Substitutions in a nanobody directed at LpqH

The target was the lipoprotein LpqH from Mycobacteriaceae: MPPGTAQVTINDHALPETHAVKCVPMGSLTAVTTGDSAVGTNAFVSNESALTAKSVNISNLGGFTGSFADGLQGAAGVTLQGYTYTIRGRAEGFDTDNASLRAVGTFTIKVAC

The starting nanobody, numbered sequentially along its chain, was: DVQLVESGGGLVQAGGSLRLSCAASGFTFRDYRMYWGRQAPGKGREWVSGISGDGSTTAYASSVKGRFTISRDNAKNTLYLQMNNLKPEDTALYYCVKWGYRYIPEIKFRILIEYWGQGTQVTVSS

All structures and changes in binding described here were predicted by a computational model, and none was measured.

1. The first variant combined Y35L and I111F. In the starting nanobody, Tyr35 of CDR1 lay against target Ala99 and Ser100 and hydrogen-bonded to the Ala99 backbone, while Ile111 of CDR3 rested on target Ser55, Asn57, Ser67 and Ala69. The variant ranked lower than the start, which remained the working design. No reliable pose emerged, but leucine cannot supply tyrosine's hydrogen bond, and phenylalanine may have been too bulky at 111.

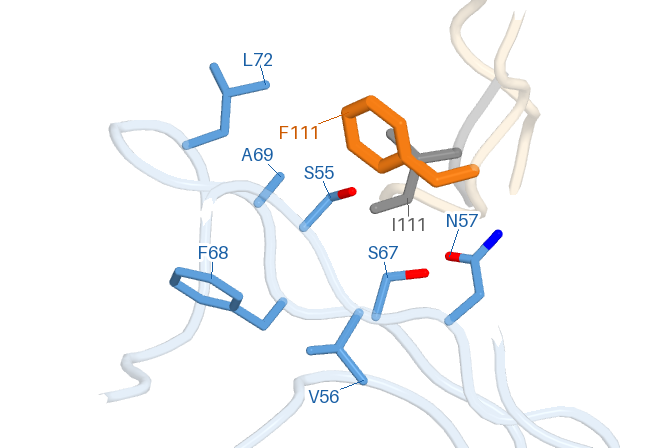
I111F beside target Ser55, Asn57, Ser67 and Ala69, with the old side chain gray, the new one orange and target residues blue. Here and below, any dashes link polar atoms that lie close in one sampled model; only those that persist from model to model count as bonds in the text.

2. G50R put a long, charged side chain on a CDR2 glycine that had only grazed target Ser100. The calculation disfavored it and could not place the nanobody with confidence. There may have been too little room for arginine beside this target loop.

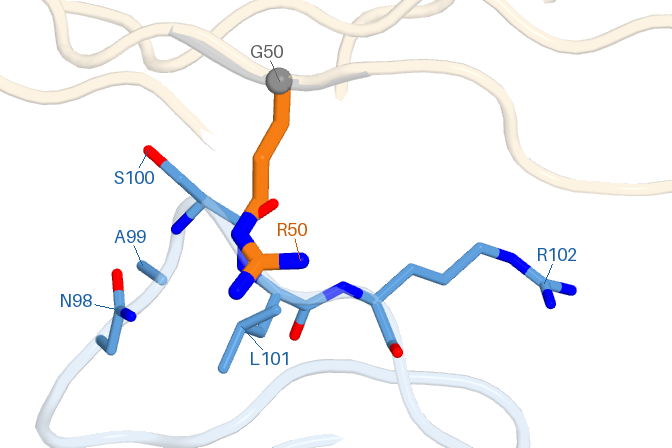
G50R superimposed on the working design's pose, with target Asn98 through Arg102.

3. A59S, R102M and E106W were tried together. Binder Ala59 had touched target Ser100 and Leu101, binder Arg102 had leaned on target Leu72, and binder Glu106 had formed a salt bridge with target Lys54. This combination ranked lower, and its geometry was uncertain. Losing the charge pair was one possible cost among the three changes.

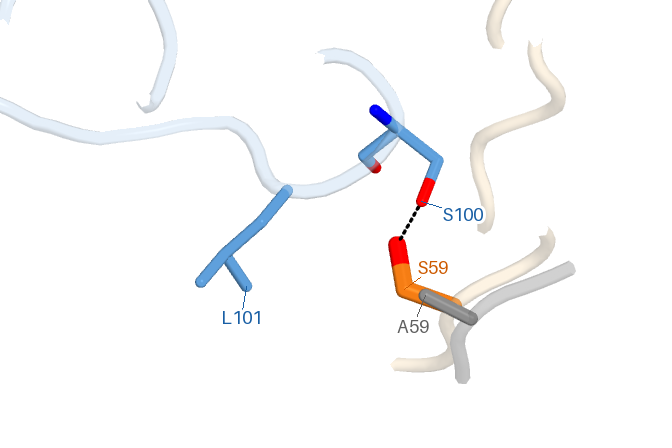
A59S next to target Ser100 and Leu101.

4. R102G, I107Y and L112N all fell in CDR3. Binder Arg102 had contacted target Leu72, and Ile107 had nestled among target Leu29, Phe44 and Lys54. Binder Leu112 had met target Phe94 while its backbone hydrogen-bonded to target Ser67 and Gln73. The variant was disfavored and gave no dependable structure. A polar asparagine may have been a poor partner for the Phe94 ring, although either other substitution could also have hurt.

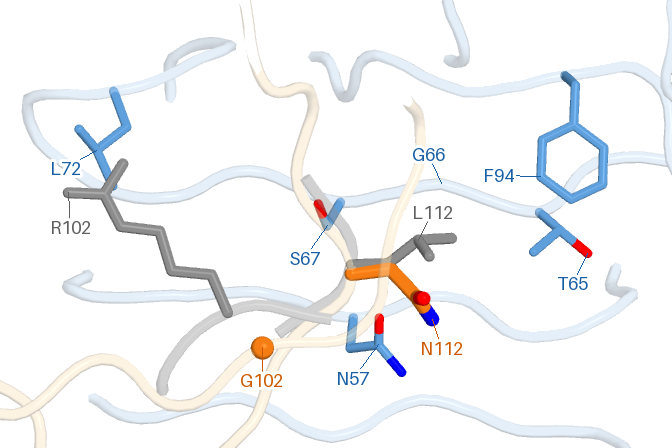
L112N and R102G with target residues including Ser67, Leu72 and Phe94.

5. S52D and I104V changed two lightly engaged binder residues: Ser52 had brushed target Ser100, and Ile104 had brushed target Leu72. The pair ranked lower. No clear pose was found, and such slight original contacts did not explain the result.

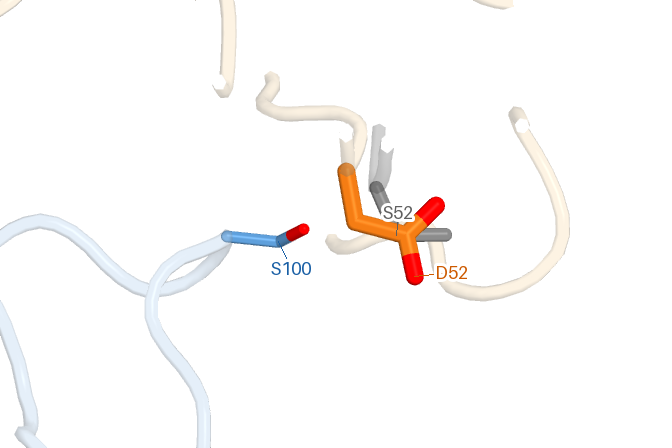
S52D beside target Ser100.

6. Next came A59L, F109R and L112F. Binder Ala59 had sat against target Ser100 and Leu101, Phe109 against target Asn42 and Phe44, and Leu112 against target Phe94. The calculation disfavored the set, leaving its placement unresolved. Arginine removed an aromatic partner for Phe44, and the other two substitutions added bulk where space may have been limited.

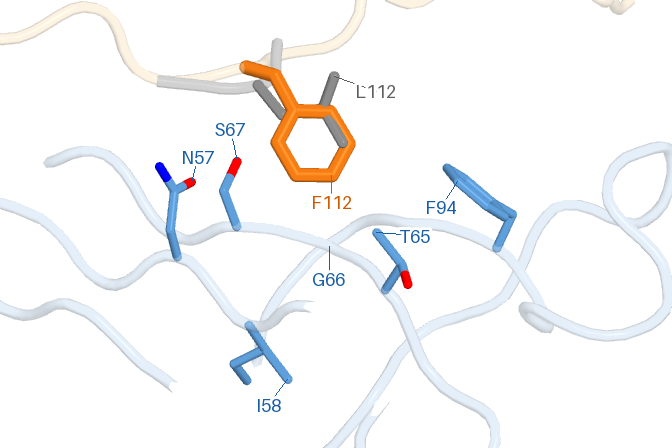
L112F among target Thr65, Gly66, Ser67 and Phe94.

7. R102V and L112W replaced the binder arginine next to target Leu72 and the leucine next to target Phe94. The variant ranked below the working design, without a trustworthy pose. Tryptophan may have been too large for the leucine's site, but its effect could not be separated from the loss of arginine.

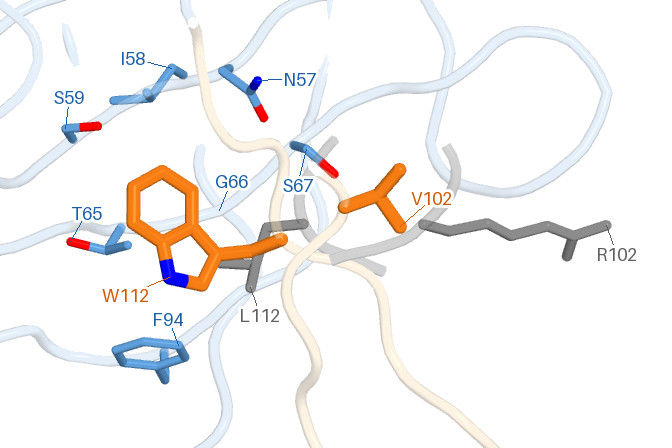
L112W and R102V overlaid on the working design's pose, with target Asn57, Thr65, Ser67 and Phe94.

8. Y35I, W99L and I111E altered three contact points. Binder Tyr35 had engaged target Ala99 and Ser100, Trp99 had covered target Glu92, Gly93 and Phe94, and Ile111 had lain across the target strands bearing Ser55 and Ser67. This variant was disfavored, and its contacts could not be assigned. Plausible costs included the lost tyrosine hydrogen bond and a partly buried charge at 111.

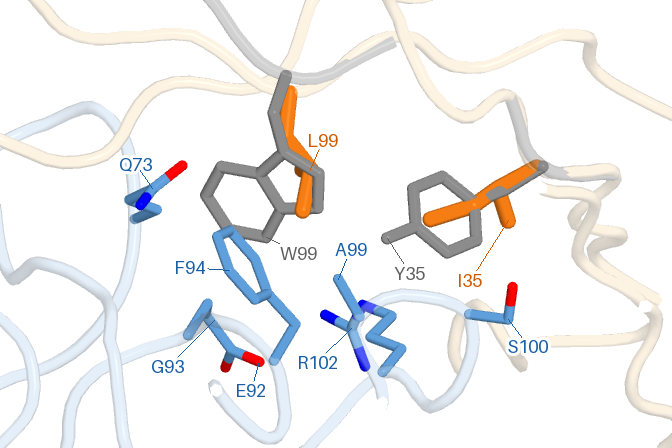
W99L and Y35I placed on the working design's pose, near target Glu92, Phe94, Ala99 and Ser100.

9. R33I and I111V shortened two binder side chains. Arg33 had touched target Ala99, and Ile111 had pressed on target Ser55, Asn57, Ser67 and Ala69. The calculation strongly favored the pair, which became the working design. Ile33 kept the Ala99 contact, while Val111 only skimmed the strands. An uncharged side chain probably suited the alanine methyl group, and less bulk at 111 may have let CDR3 settle, but neither substitution was tested alone.

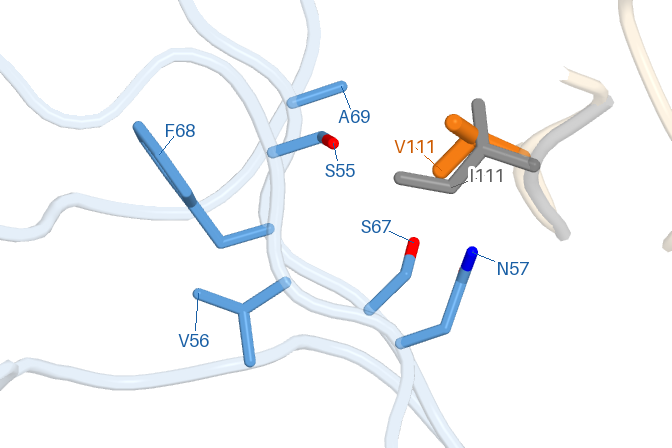
I111V facing target Ser55, Asn57, Ser67, Phe68 and Ala69.

10. W99F reduced the size of the binder ring lying over target Glu92, Gly93 and Phe94. It ranked far higher and was carried forward. Phe99 kept all three contacts and also reached target Arg102, although binder Glu114 now lay near the like-charged target Glu92. Since this was the only substitution, the gain belonged to it, probably because the smaller ring fitted better while preserving aromatic packing.

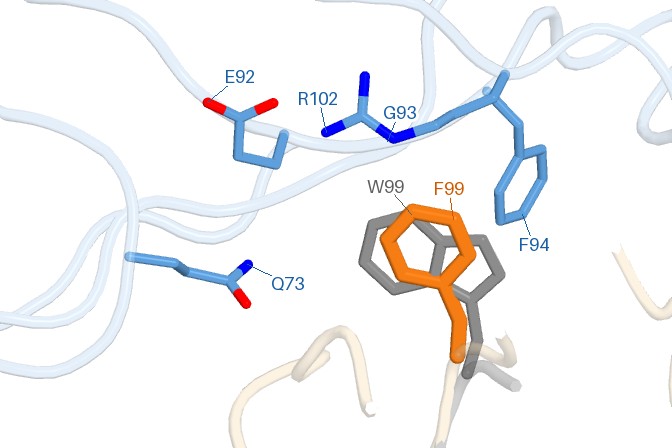
W99F with target Glu92, Gly93, Phe94 and Arg102.

11. Y35R, E106I and I113L followed. In the working design, Tyr35 hydrogen-bonded to the target Ala99 backbone and touched target Ser100 and Arg102. Binder Glu106 now merely grazed target Leu29, and Ile113 contacted target Leu72 and Gln73. The ranking was about unchanged, so the variant was not kept. Arg35 made a salt bridge with target Glu92 and a hydrogen bond to the target Gly93 backbone, but lay against the positive target Arg102. Ile106 and Leu113 kept their predecessors' contacts. Binder Thr57 gained hydrogen bonds to target Asn98 and Ser100, while the backbones of binder Ser52 and Thr57 lost theirs to Ser100. Gains and losses may have cancelled.

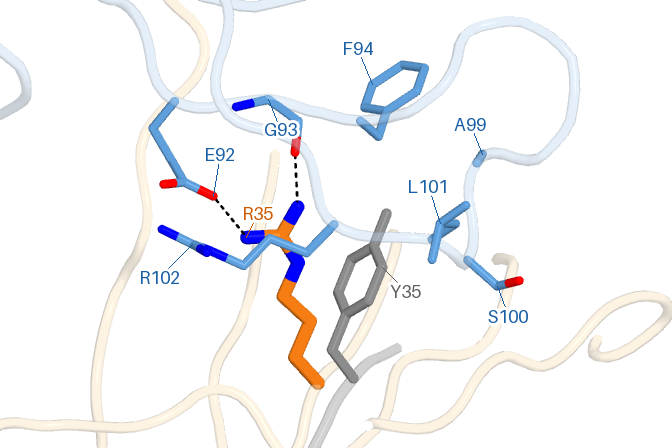
Y35R among target Glu92, Gly93, Ala99 and Arg102.

12. Y35R and I113L were next combined with K108P. Binder Tyr35 had faced target Ala99, Ser100 and Arg102, Ile113 had met target Leu72 and Gln73, and Lys108 had lacked any consistent partner. This variant ranked higher and became the working design. Pro108 lay against target Phe44, Leu113 touched target Gln73, and Arg35 again hydrogen-bonded to the target Gly93 backbone. As in variant 11, binder Thr57 bonded to target Asn98 and Ser100, and Ile33 reached target Phe94. The comparison suggested a benefit from proline, which added packing and may have stiffened CDR3, though retaining binder Glu106 could also have mattered.

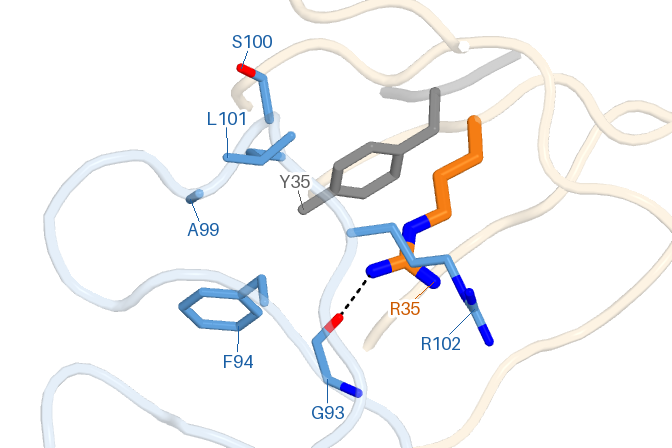
Y35R with target Gly93, Phe94, Ser100 and Arg102.

13. R35S, A59L and L112F were made together. Binder Arg35 had bonded to target Gly93, Ala59 had adjoined target Ser100 and Leu101, and Leu112 had fitted against target Thr65, Gly66 and Phe94. The variant was strongly disfavored and could not be positioned reliably. Serine probably lacked arginine's reach, and the two enlargements, shared with variant 6, may have added crowding.

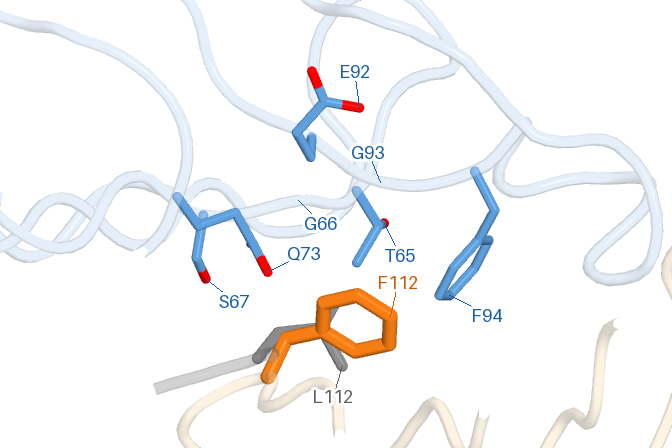
L112F superimposed on the working design's pose, beside target Thr65, Gly66, Ser67 and Phe94.

14. T57S and I107L were both conservative substitutions. Binder Thr57 had hydrogen-bonded to target Asn98 and Ser100, and Ile107 had contacted target Leu29, Phe44 and Lys54. The pair ranked lower. Ser57 preserved the hydrogen bonds and binder Phe109 gained a contact with target Asn57, but Leu107 no longer reached Leu29. That lost packing was a plausible cause, although removing threonine's methyl group may have contributed.

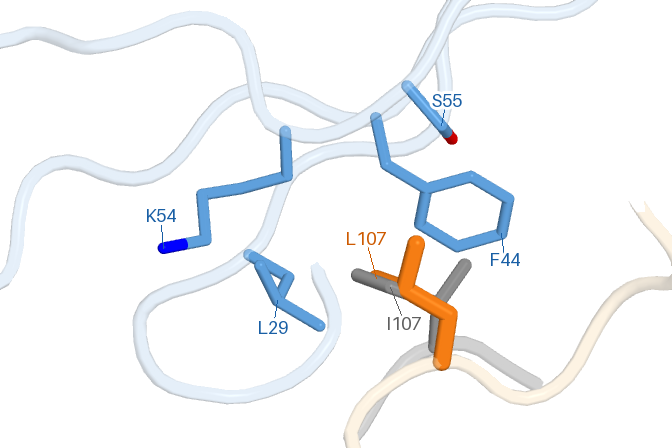
I107L against target Leu29, Phe44 and Lys54.

15. R35D and A59R reversed one binder charge and introduced another. Arg35 had bonded to target Gly93 while lying beside target Arg102, and Ala59 had touched target Ser100 and Leu101. The calculation ranked this variant far lower. Asp35 still contacted target Arg102, and binder Glu114 gained a salt bridge to that arginine, but the Gly93 bond and binder Thr57's bonds to target Asn98 and Ser100 disappeared. Arg59 kept only the Leu101 contact. Removing a like-charge pairing apparently could not make up for disturbing these interactions.

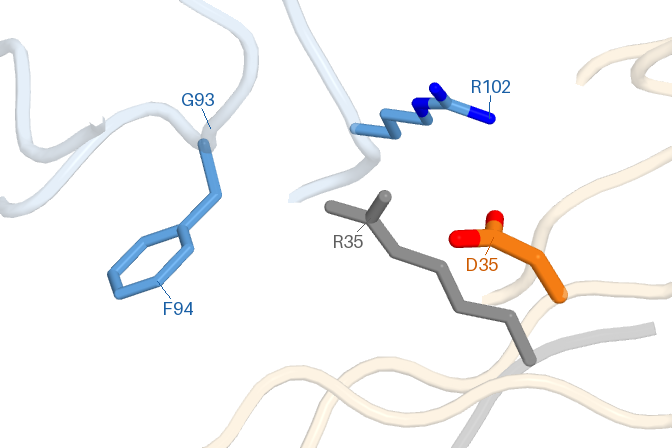
R35D near target Gly93, Phe94 and Arg102.

16. I104T and L113K made two CDR3 positions more polar. Ile104 had lightly touched target Ala69 and Leu72, and Leu113 had rested on target Gln73. The pair was heavily disfavored, with no convincing pose. These hydrophobic side chains may have supported the CDR3 fold or covered the neighboring target surface, but the cause remained uncertain.

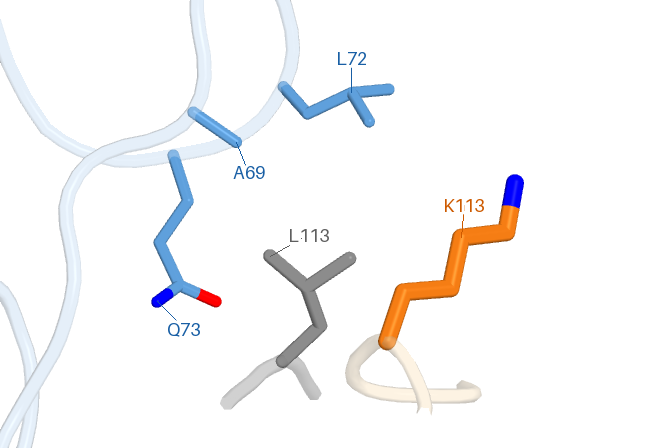
L113K overlaid on the working design's pose, with target Ala69, Leu72 and Gln73.

17. R35S was then tested alone, replacing the binder arginine that bonded to target Gly93 and leaned on target Arg102. It ranked far lower. Ser35 had no lasting target contact, and hydrogen bonds were lost from binder Thr57 to target Asn98 and Ser100 and from the binder Thr58 backbone to Ser100. A salt bridge between binder Glu114 and target Arg102 did not compensate. The long arginine therefore seemed to help hold the target loop against CDR2, and its removal alone could have accounted for variant 13.

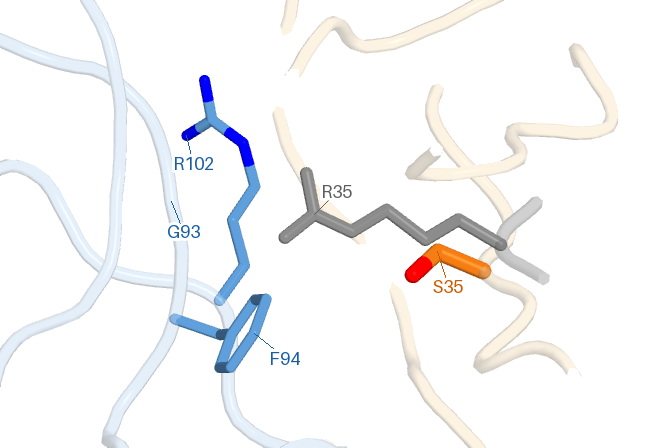
R35S beside target Gly93, Phe94 and Arg102.

18. I33R and V111I restored two starting residues. Binder Ile33 had contacted target Phe94 and Ala99, while Val111 had sat lightly over the target strands. The calculation strongly disfavored the reversal. The nanobody shifted, leaving Arg33 against Phe94 and Ile111 against target Ser55, and binder Thr57 and Thr58 lost their hydrogen bonds to the target loop. As in variant 9, the smaller pair appeared to allow better seating, though their separate contributions stayed unknown.

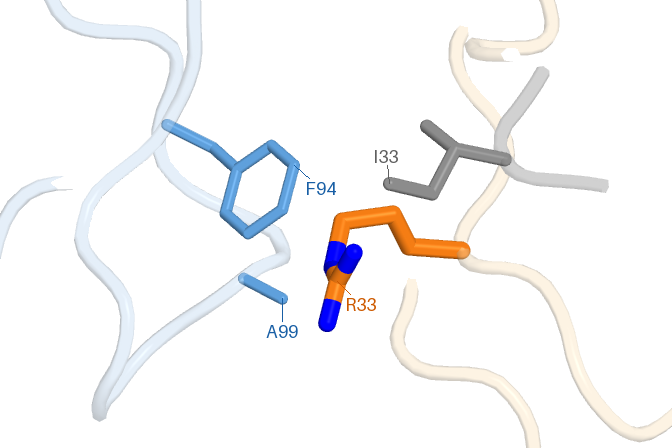
I33R with target Phe94 and Ala99.

The best design overall was variant 12, which carried R33I, Y35R, W99F, K108P, I111V and I113L. It ranked far higher than the start, and its interface was predicted with confidence.

Its sequence was: DVQLVESGGGLVQAGGSLRLSCAASGFTFRDYIMRWGRQAPGKGREWVSGISGDGSTTAYASSVKGRFTISRDNAKNTLYLQMNNLKPEDTALYYCVKFGYRYIPEIPFRVLLEYWGQGTQVTVSS

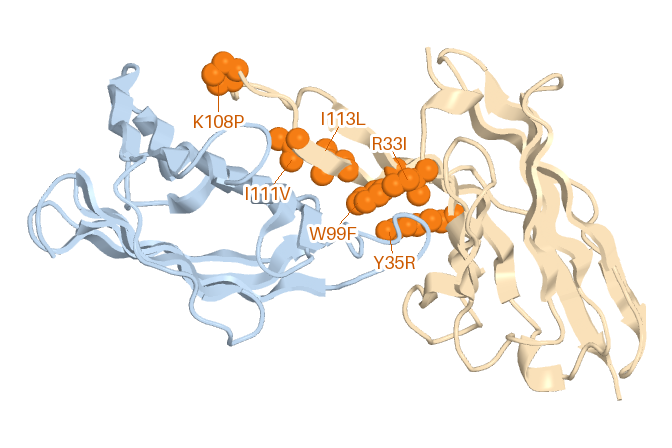
The whole final complex, with the target pale blue, the binder pale orange and side chains that differ from the start as orange spheres.

Along the target stretch from Gly93 to Arg102, the predictions favored a binder with phenylalanine rather than tryptophan at 99, lying on target Gly93 and Phe94. At binder position 35 they favored arginine, long enough to bond to the Gly93 backbone despite a nearby positive charge. Isoleucine at 33, against target Phe94 and Ala99, was favored jointly with a small valine at 111 over the strands. In CDR2, Thr57 and the Thr58 backbone supplied hydrogen bonds to the target loop, beside a compact Ala59.

Elsewhere the predictions favored closely fitting hydrophobic residues in CDR3. Binder Ile107, Pro108 and Phe109 gathered around target Phe44, Leu112 met target Phe94, and Leu113 met target Gln73. The binder backbone at 110, 112 and 114 added hydrogen bonds to target Asn57, Ser67 and Gln73.

The clearest things to avoid for predicted binding were serine at binder position 35, arginine at 50, and Arg33 paired with Ile111. Larger residues at 59, aromatic or polar residues at 112, and more polar residues at 104 and 113 were also disfavored, but only ever in combination with other substitutions, so those cautions were less certain.